# Side-chain swaps in a minibinder against a DUF6036 protein

A leucine lodged between two arginines marks one loop of the target, a bacterial DUF6036 domain-containing protein. A 71-residue minibinder is modelled across this loop and the neighboring helices and strands. All structures here are computed, and every outcome reflects prediction rather than measured affinity.

Target sequence: MQLFEPIFHALEAGRVRYVAVGGIATVLHGVIRLTRDVDLVVDLEPAEARRAVGVLTALGYAPAVPVPAEAFADPTQRAAWAREKQMVVLSFRDQRGYVAVDLFVAYPMDFEELWNRSVVMMAGETAIRVASLDDLIQLKRTAGRPQDLLDVERLEQIRGMRSR

Starting binder: MKDKLTKKDAKAFKKVYKKVQKWIEKKNGKDVTEKSIKKEVKKHVKDDHDYYPYVVDLAVLALLALLARLK

The predicted pose of the binder on its target:
């Protein structure tokens, strides 16, 4: 059974402008820990955001809260969610519920810089666009939750090894 | 995160990842393919229905990324 690879395959085939962050990016950089989330920063330009939602919808993913999936592409709606609901991500799930695909409703850092610094990792023949090690560390320090700070510790060790 | 990972799931992931990582490194990546990684991962995960799919799939994904870094 494939859960993670099909998501990235579809995002790449659909030419979605995304960068993987959070736990999945942490694991892909070499930290050995389990996650059930695919955290994505996507280009929030309405046409690009609509493309991202369209890809997830075609895979059978739908919002985990009672909002229309297509509302994600509306910047006024996203701003209202962030302000009124304290929403950081809109989570998408399929019927199986094994994986949550989380889309940031607002940029946690400048998107074009995150995109330009991102790295493409190959998992077999599937390309996965992942936040740079430096950006991933910065994002986790800003988030600052206990698990994020543990991840930073390991990511800093990996960064030290790579710069030798 | 709404859906908490169990300690059982987390332990299973670490065990399989480390065993297959060691297997890849012993071979220095030689003749290691996506197919052989999938096969090797499945050898080390109990057929426990509740956590098997995402533990196996994440392990395979992460080990393929590791393999690419070795090359």
């Amino acid at each position: 059974m494939q859960l993670f690879e099909p998501i990235f395959h579809a995002l790449e085939a659909g030419r979605v402008r995304y960068v993987a962050v959070g736990g999945i990016a942490t694991v892909l950089h070499g930290v050995i820990r389990l996650t059930r989330d695919v955290d994505l920063v996507v280009d929030l330009e309405p046409a690009e955001a609509r493309r991202a939602v369209g890809v997830l919808t075609a895979l059978g993913y739908a919002p985990a809260v009672p909002v229309p999936a297509e509302a994600f592409a509306d910047p006024t709606q996203r701003a209202a969610w962030a302000r009124e609901k304290q929403m950081v991500v809109l989570s998408f799930r399929d019927q199986r519920g094994y994986v949550a695909v989380d889309l940031f409703v607002a940029y946690p850092m400048d998107f074009e810089e995150l995109w330009n610094r991102s790295v493409v990792m190959m998992a077999g023949e599937t390309a996965i666009r992942v936040a740079s090690l430096d950006d991933l560390i910065q994002l986790k320090r800003t988030a600052g939750r206990p698990q994020d700070l543990l991840d930073v510790e390991r990511l800093e060790q990996i960064r030290g090894m790579r710069s030798r | 995160m709404k859906d908490k990972l169990t300690k059982k799931d987390a332990k299973a992931f670490k065990k399989v990842y480390k065993k297959v990582q060691k297997w890849i490194e012993k071979k220095n990546g030689k003749d290691v393919t996506e197919k052989s990684i999938k096969k090797e991962v499945k050898k080390h995960v109990k057929d426990d229905h509740d956590y098997y799919p995402y533990v196996v799939d994440l392990a395979v994904l992460a080990l393929l990324a590791l393999l690419a870094r070795l090359k």

Initially, the binder's first helix lies along target I32, R33 and the loop leucine, L34. Its third helix runs from the target's N-terminus past L28 to the strand around A123. Each design applies swaps to the working design, the best binder so far, and is compared with it.

## D9T + L58M

Predicted affinity decreases with D9T + L58M. In the third helix, methionine keeps the leucine's contacts with target F4, V27 and L34 and adds I24 and T35, while T9 settles against L34. Binder L61, however, loses target E5 and A123, so the longer side chain may disturb nearby packing.

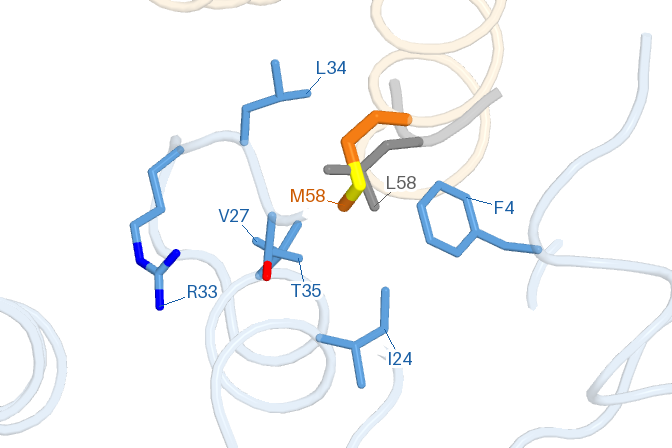
L58M near target F4, V27 and L34, with the old side chain gray, the new one orange and target residues blue. Throughout, dashed lines are the polar contacts of just the one model drawn; the text follows the consensus of the predictions, so the two can differ.

## D50L + L64V

D50L + L64V comes out behind in the prediction. Binder loop position 50 only grazes target Y98 either way. The shorter V64 keeps target A123 but gives up G124, and binder A68 leaves target M122, suggesting looser packing along the strand.

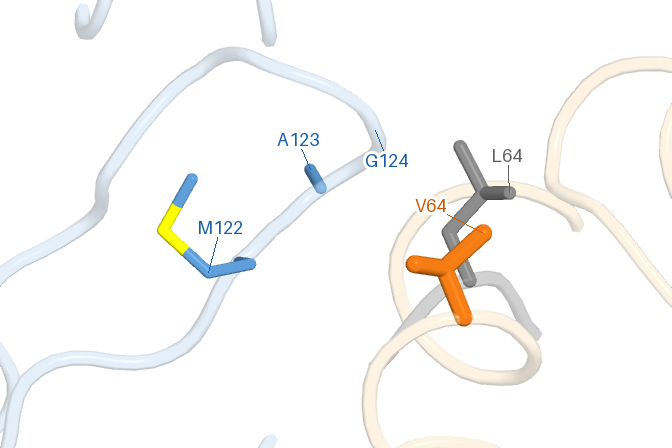
L64V beside target M122, A123 and G124.

## K38M + R69F

K38M + R69F lowers predicted affinity. Position 38, in the second helix, loses only a faint touch on target Q2. Phenylalanine at 69 removes a positive charge near target R162 but cannot replace the arginine's hydrogen bond to the target L28 backbone, which may matter more.

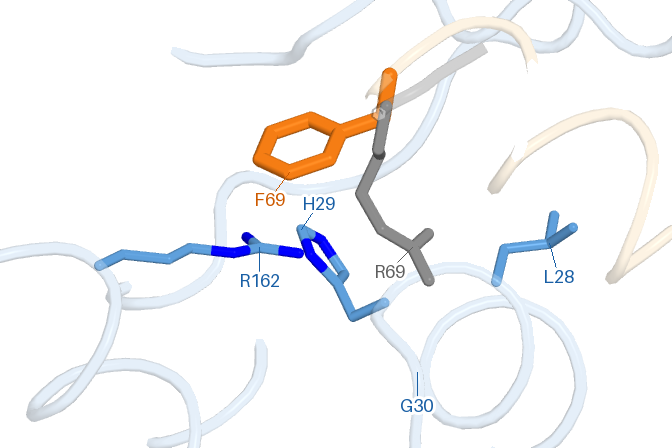
R69F near target L28, H29 and R162.

## M1A + F13V + H49Q

Predicted affinity decreases sharply with M1A + F13V + H49Q. Binder positions 1 and 49 have little or no contact to lose. The F13 ring spans target I32, R33 and L34, whereas valine reaches only L34, making lost loop coverage the likeliest cause.

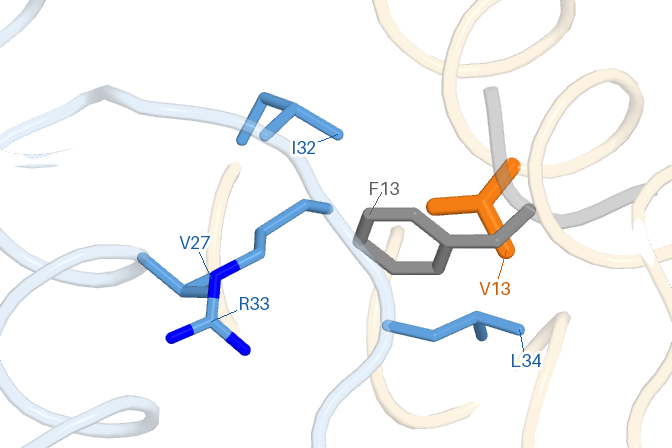
F13V against target I32, R33 and L34.

## K4P + L5M + F13Q

K4P + L5M + F13Q falls far behind in the prediction. In the binder's opening loop, P4 rests on target R36, and M5 trades target L34, T35 and R36 for R33. Glutamine at 13 hydrogen-bonds to the target R33 and L34 backbone, but apparently does not make up for the changed hydrophobic packing.

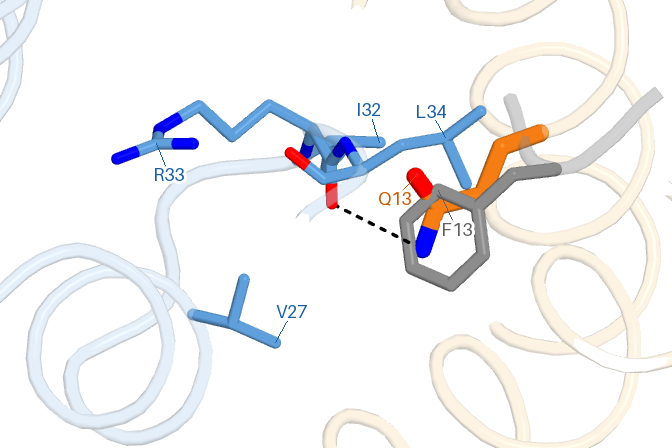
F13Q beside target I32, R33 and L34.

## Y17A + D57Y + L64T

With Y17A + D57Y + L64T, predicted affinity decreases. Binder D57 hydrogen-bonds to the backbone of target L3 and F4, a natural role for a short carboxylate near the start of a helix. Tyrosine bonds to target E5 instead, and the binder shifts position. A17 only brushes target I32 and T64 leaves the strand, so all three swaps may contribute.

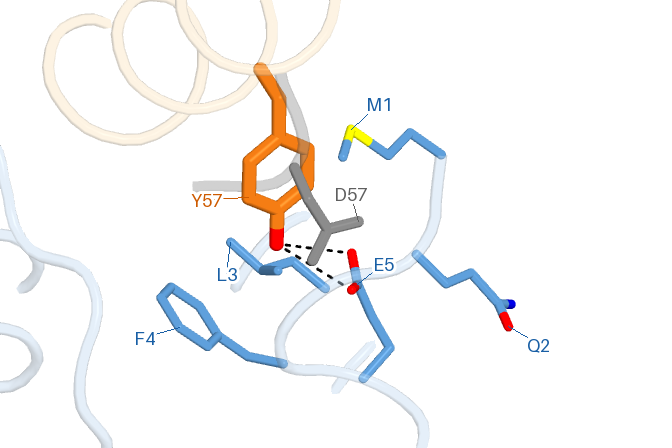
D57Y near target L3, F4 and E5.

## F13E + D50Q + D57E

Predicted affinity drops steeply for F13E + D50Q + D57E, and the model cannot place the binder reliably. New contacts therefore cannot be read. A charge replacing the ring over the target loop could be costly, as could a longer acid at the backbone-binding position.

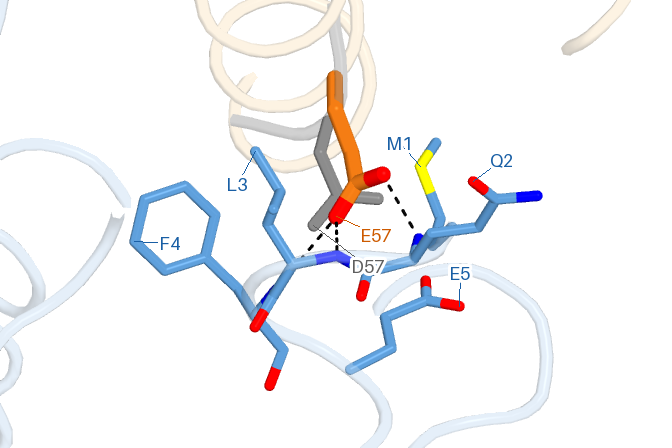
D57E with target Q2, L3 and F4.

## M1R + A68V + R69W

M1R + A68V + R69W comes out behind in the prediction. Binder position 1 stays clear of the target. W69 retains a hydrogen bond to the target L28 backbone and adds packing on H29, M121 and R162. Yet V68 scarcely meets target M122, and binder K14 and K18 lose target I32, so extra bulk here may unsettle the first helix.

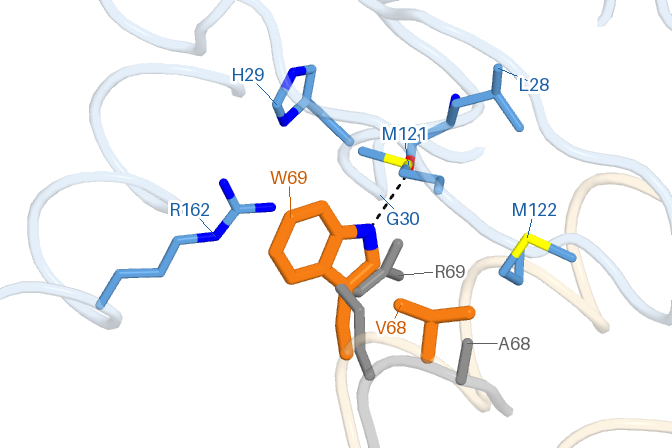
R69W and A68V near target L28, H29, M122 and R162.

## D3L + K14R + Q21A

D3L + K14R + Q21A brings a large decrease in predicted affinity. Leucine at 3 packs on target Y98 and makes a backbone hydrogen bond to R36, but forfeits the aspartate's salt bridge with target R93. That loss is a plausible cause, since R14 still contacts target I32 and Q21 hardly touched it.

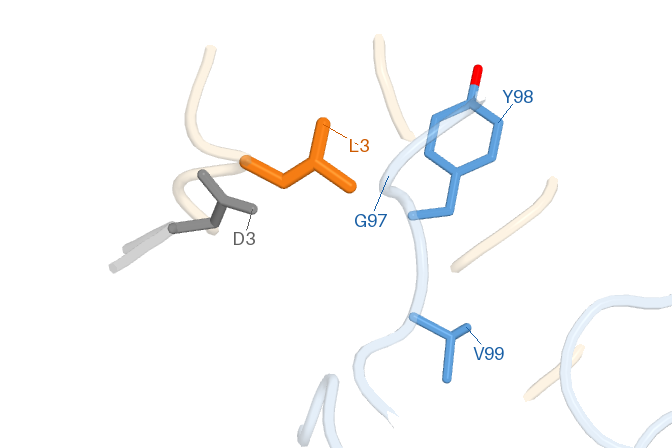
D3L near target Y98 and V99, with the old binder laid onto the new pose.

## L5P + Y17V

Predicted affinity is essentially unchanged by L5P + Y17V. Proline keeps target L34 while releasing T35 and R36, and valine still packs on target I32. Smaller hydrophobic residues seem adequate here, but the starting binder remains the working design.

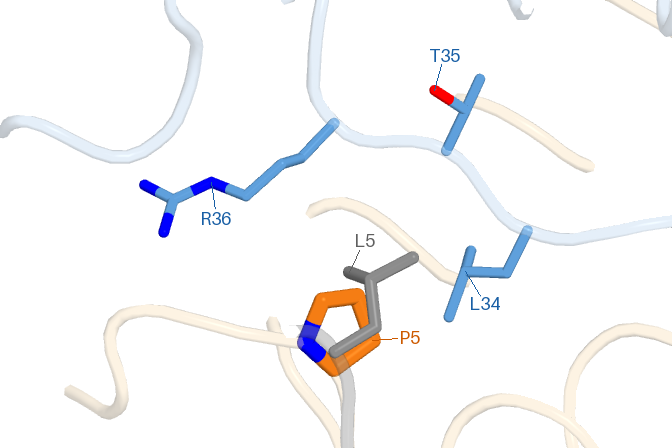
L5P beside target L34, T35 and R36.

## F13I + L58F

F13I + L58F ends up far behind in the prediction. Isoleucine only skims target I32 and L34. F58 keeps target F4 and V27 but exchanges L34 for R33 and T35. Both positions thus loosen their hold on the loop leucine, which may explain the drop.

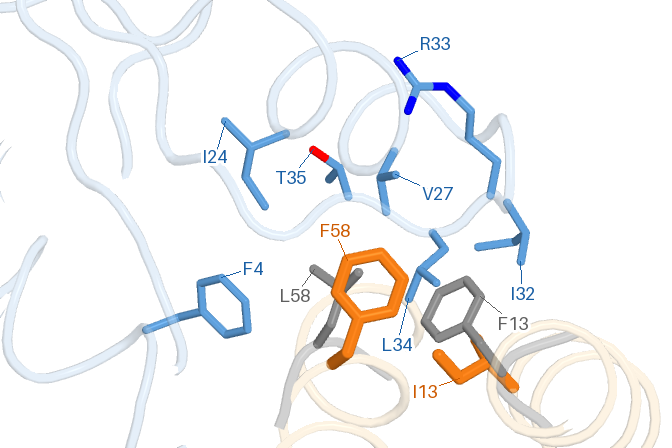
L58F and F13I around target F4, V27, I32 and L34.

## L61F + A65V

Predicted affinity increases greatly with L61F + A65V. These residues sit a turn apart on the third helix. F61 keeps the leucine's contacts with target E5, L28, A123 and I128 and extends to F4, F8 and I24. V65 packs on target L28, M121 and A123, where alanine made only glancing contact. Together they appear to fill an underoccupied hydrophobic hollow, though their shares cannot be separated. The pair is carried forward as the working design.

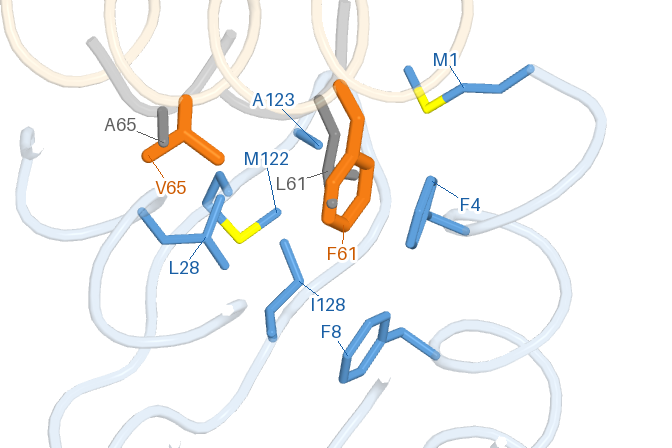
L61F and A65V among target F4, F8, L28, A123 and I128.

## F13Y + K27Q

F13Y + K27Q finishes about level in the prediction and is not retained. Tyrosine covers target I32, R33 and L34 as phenylalanine does, and binder position 27 stays off the interface. Preserving the aromatic ring seems sufficient.

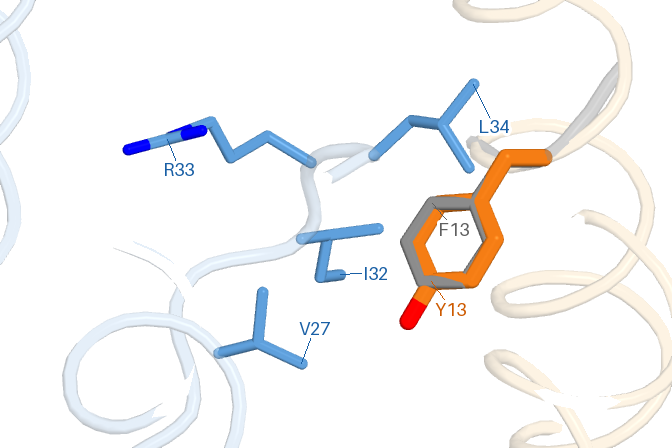
F13Y against target I32, R33 and L34.

## K4R + V65L

Predicted affinity decreases markedly with K4R + V65L. Binder position 4 loses only a light touch on target R36. L65 keeps target L28 and M121 but loses A123, and binder A68 parts from target M122. Leucine may be too long for the space that valine fits.

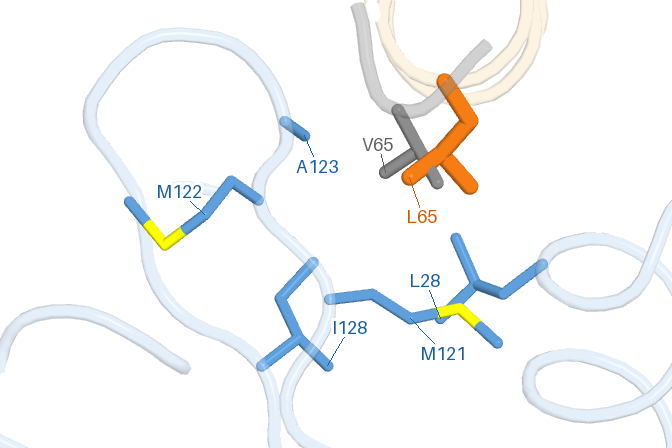
V65L near target L28, M121 and A123.

## D57F + R69Q

D57F + R69Q trails far behind in the prediction, with no dependable binding arrangement. Phenylalanine cannot reproduce the aspartate's hydrogen bonds to target L3 and F4. That seems the likelier cause, as R69 in the working design merely lies near target R162.

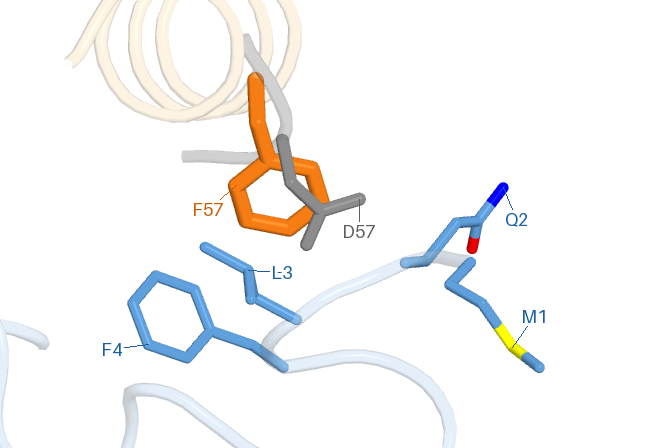
D57F with target Q2, L3 and F4.

## K4R + F13Q

A large decrease in predicted affinity follows K4R + F13Q. Arginine grazes target R36 much as lysine does, while Q13 retains only target L34. Binder Y54 also loses a hydrogen bond to the target R36 backbone. The missing ring is again the main suspect, although K4R is never tested alone.

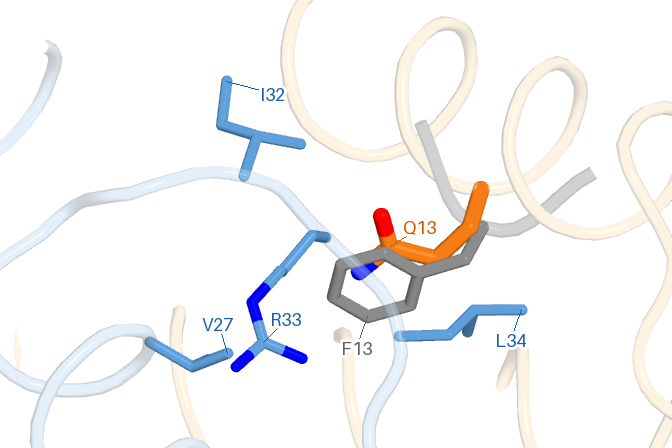
F13Q near target I32, R33 and L34.

## K2P + D50E + Y54L

K2P + D50E + Y54L comes out ahead in the prediction and becomes the working design. P2 loses a faint contact with target G97, and E50 still only brushes target Y98. Early in the third helix, L54 keeps target L3, F4, L34 and R36, but sheds the tyrosine's packing on T35, Y98 and V99 and its hydrogen bonds to the target backbone. These contacts do not explain the gain.

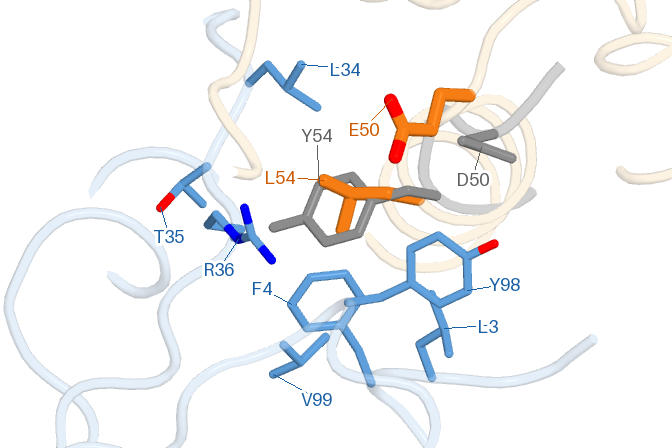
Y54L and D50E near target F4, L34, R36 and Y98.

## The resulting binder

The best design carries K2P + D50E + Y54L + L61F + A65V. It is far ahead of the start in predicted affinity, and its interface is modelled with confidence.

Final binder: MPDKLTKKDAKAFKKVYKKVQKWIEKKNGKDVTEKSIKKEVKKHVKDDHEYYPLVVDLAVFALLVLLARLK

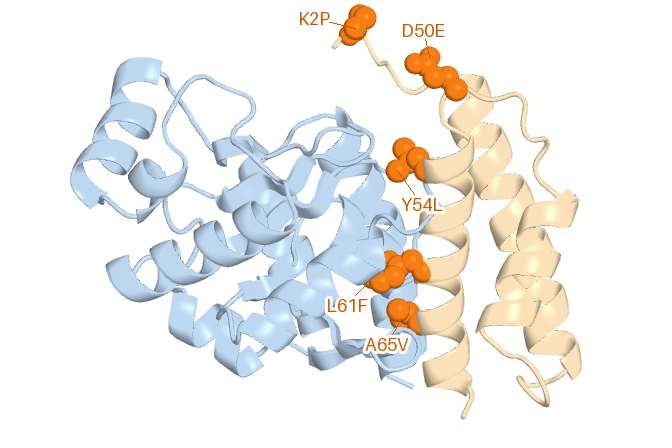
The final complex, with the target pale blue, the binder pale orange and side chains that differ from the start as orange spheres.

## What the target wants

The predictions favor a hydrophobic face on the binder's third helix. Phenylalanine at 61 reaches target F4, F8, I24 and I128, with a compact valine at 65 against target L28, M121 and A123. Leucines at 54, 58 and 64 and alanine at 68 complete that face. They also favor an aromatic ring at 13 over target I32 to L34, and aspartate at 57 to bond with the target L3 and F4 backbone. Positions 5 and 17 appear to tolerate smaller hydrophobic residues.

Because swaps are always tested in groups, the cautions are inferences. The predictions argue against nonaromatic residues at 13, replacing D57, enlarging 58 or 68, going beyond valine at 65, and shortening 64. Designs that replace D3 or R69 also fall behind. Added contacts alone are a poor guide, and bulk seems to help only where the target has room for it.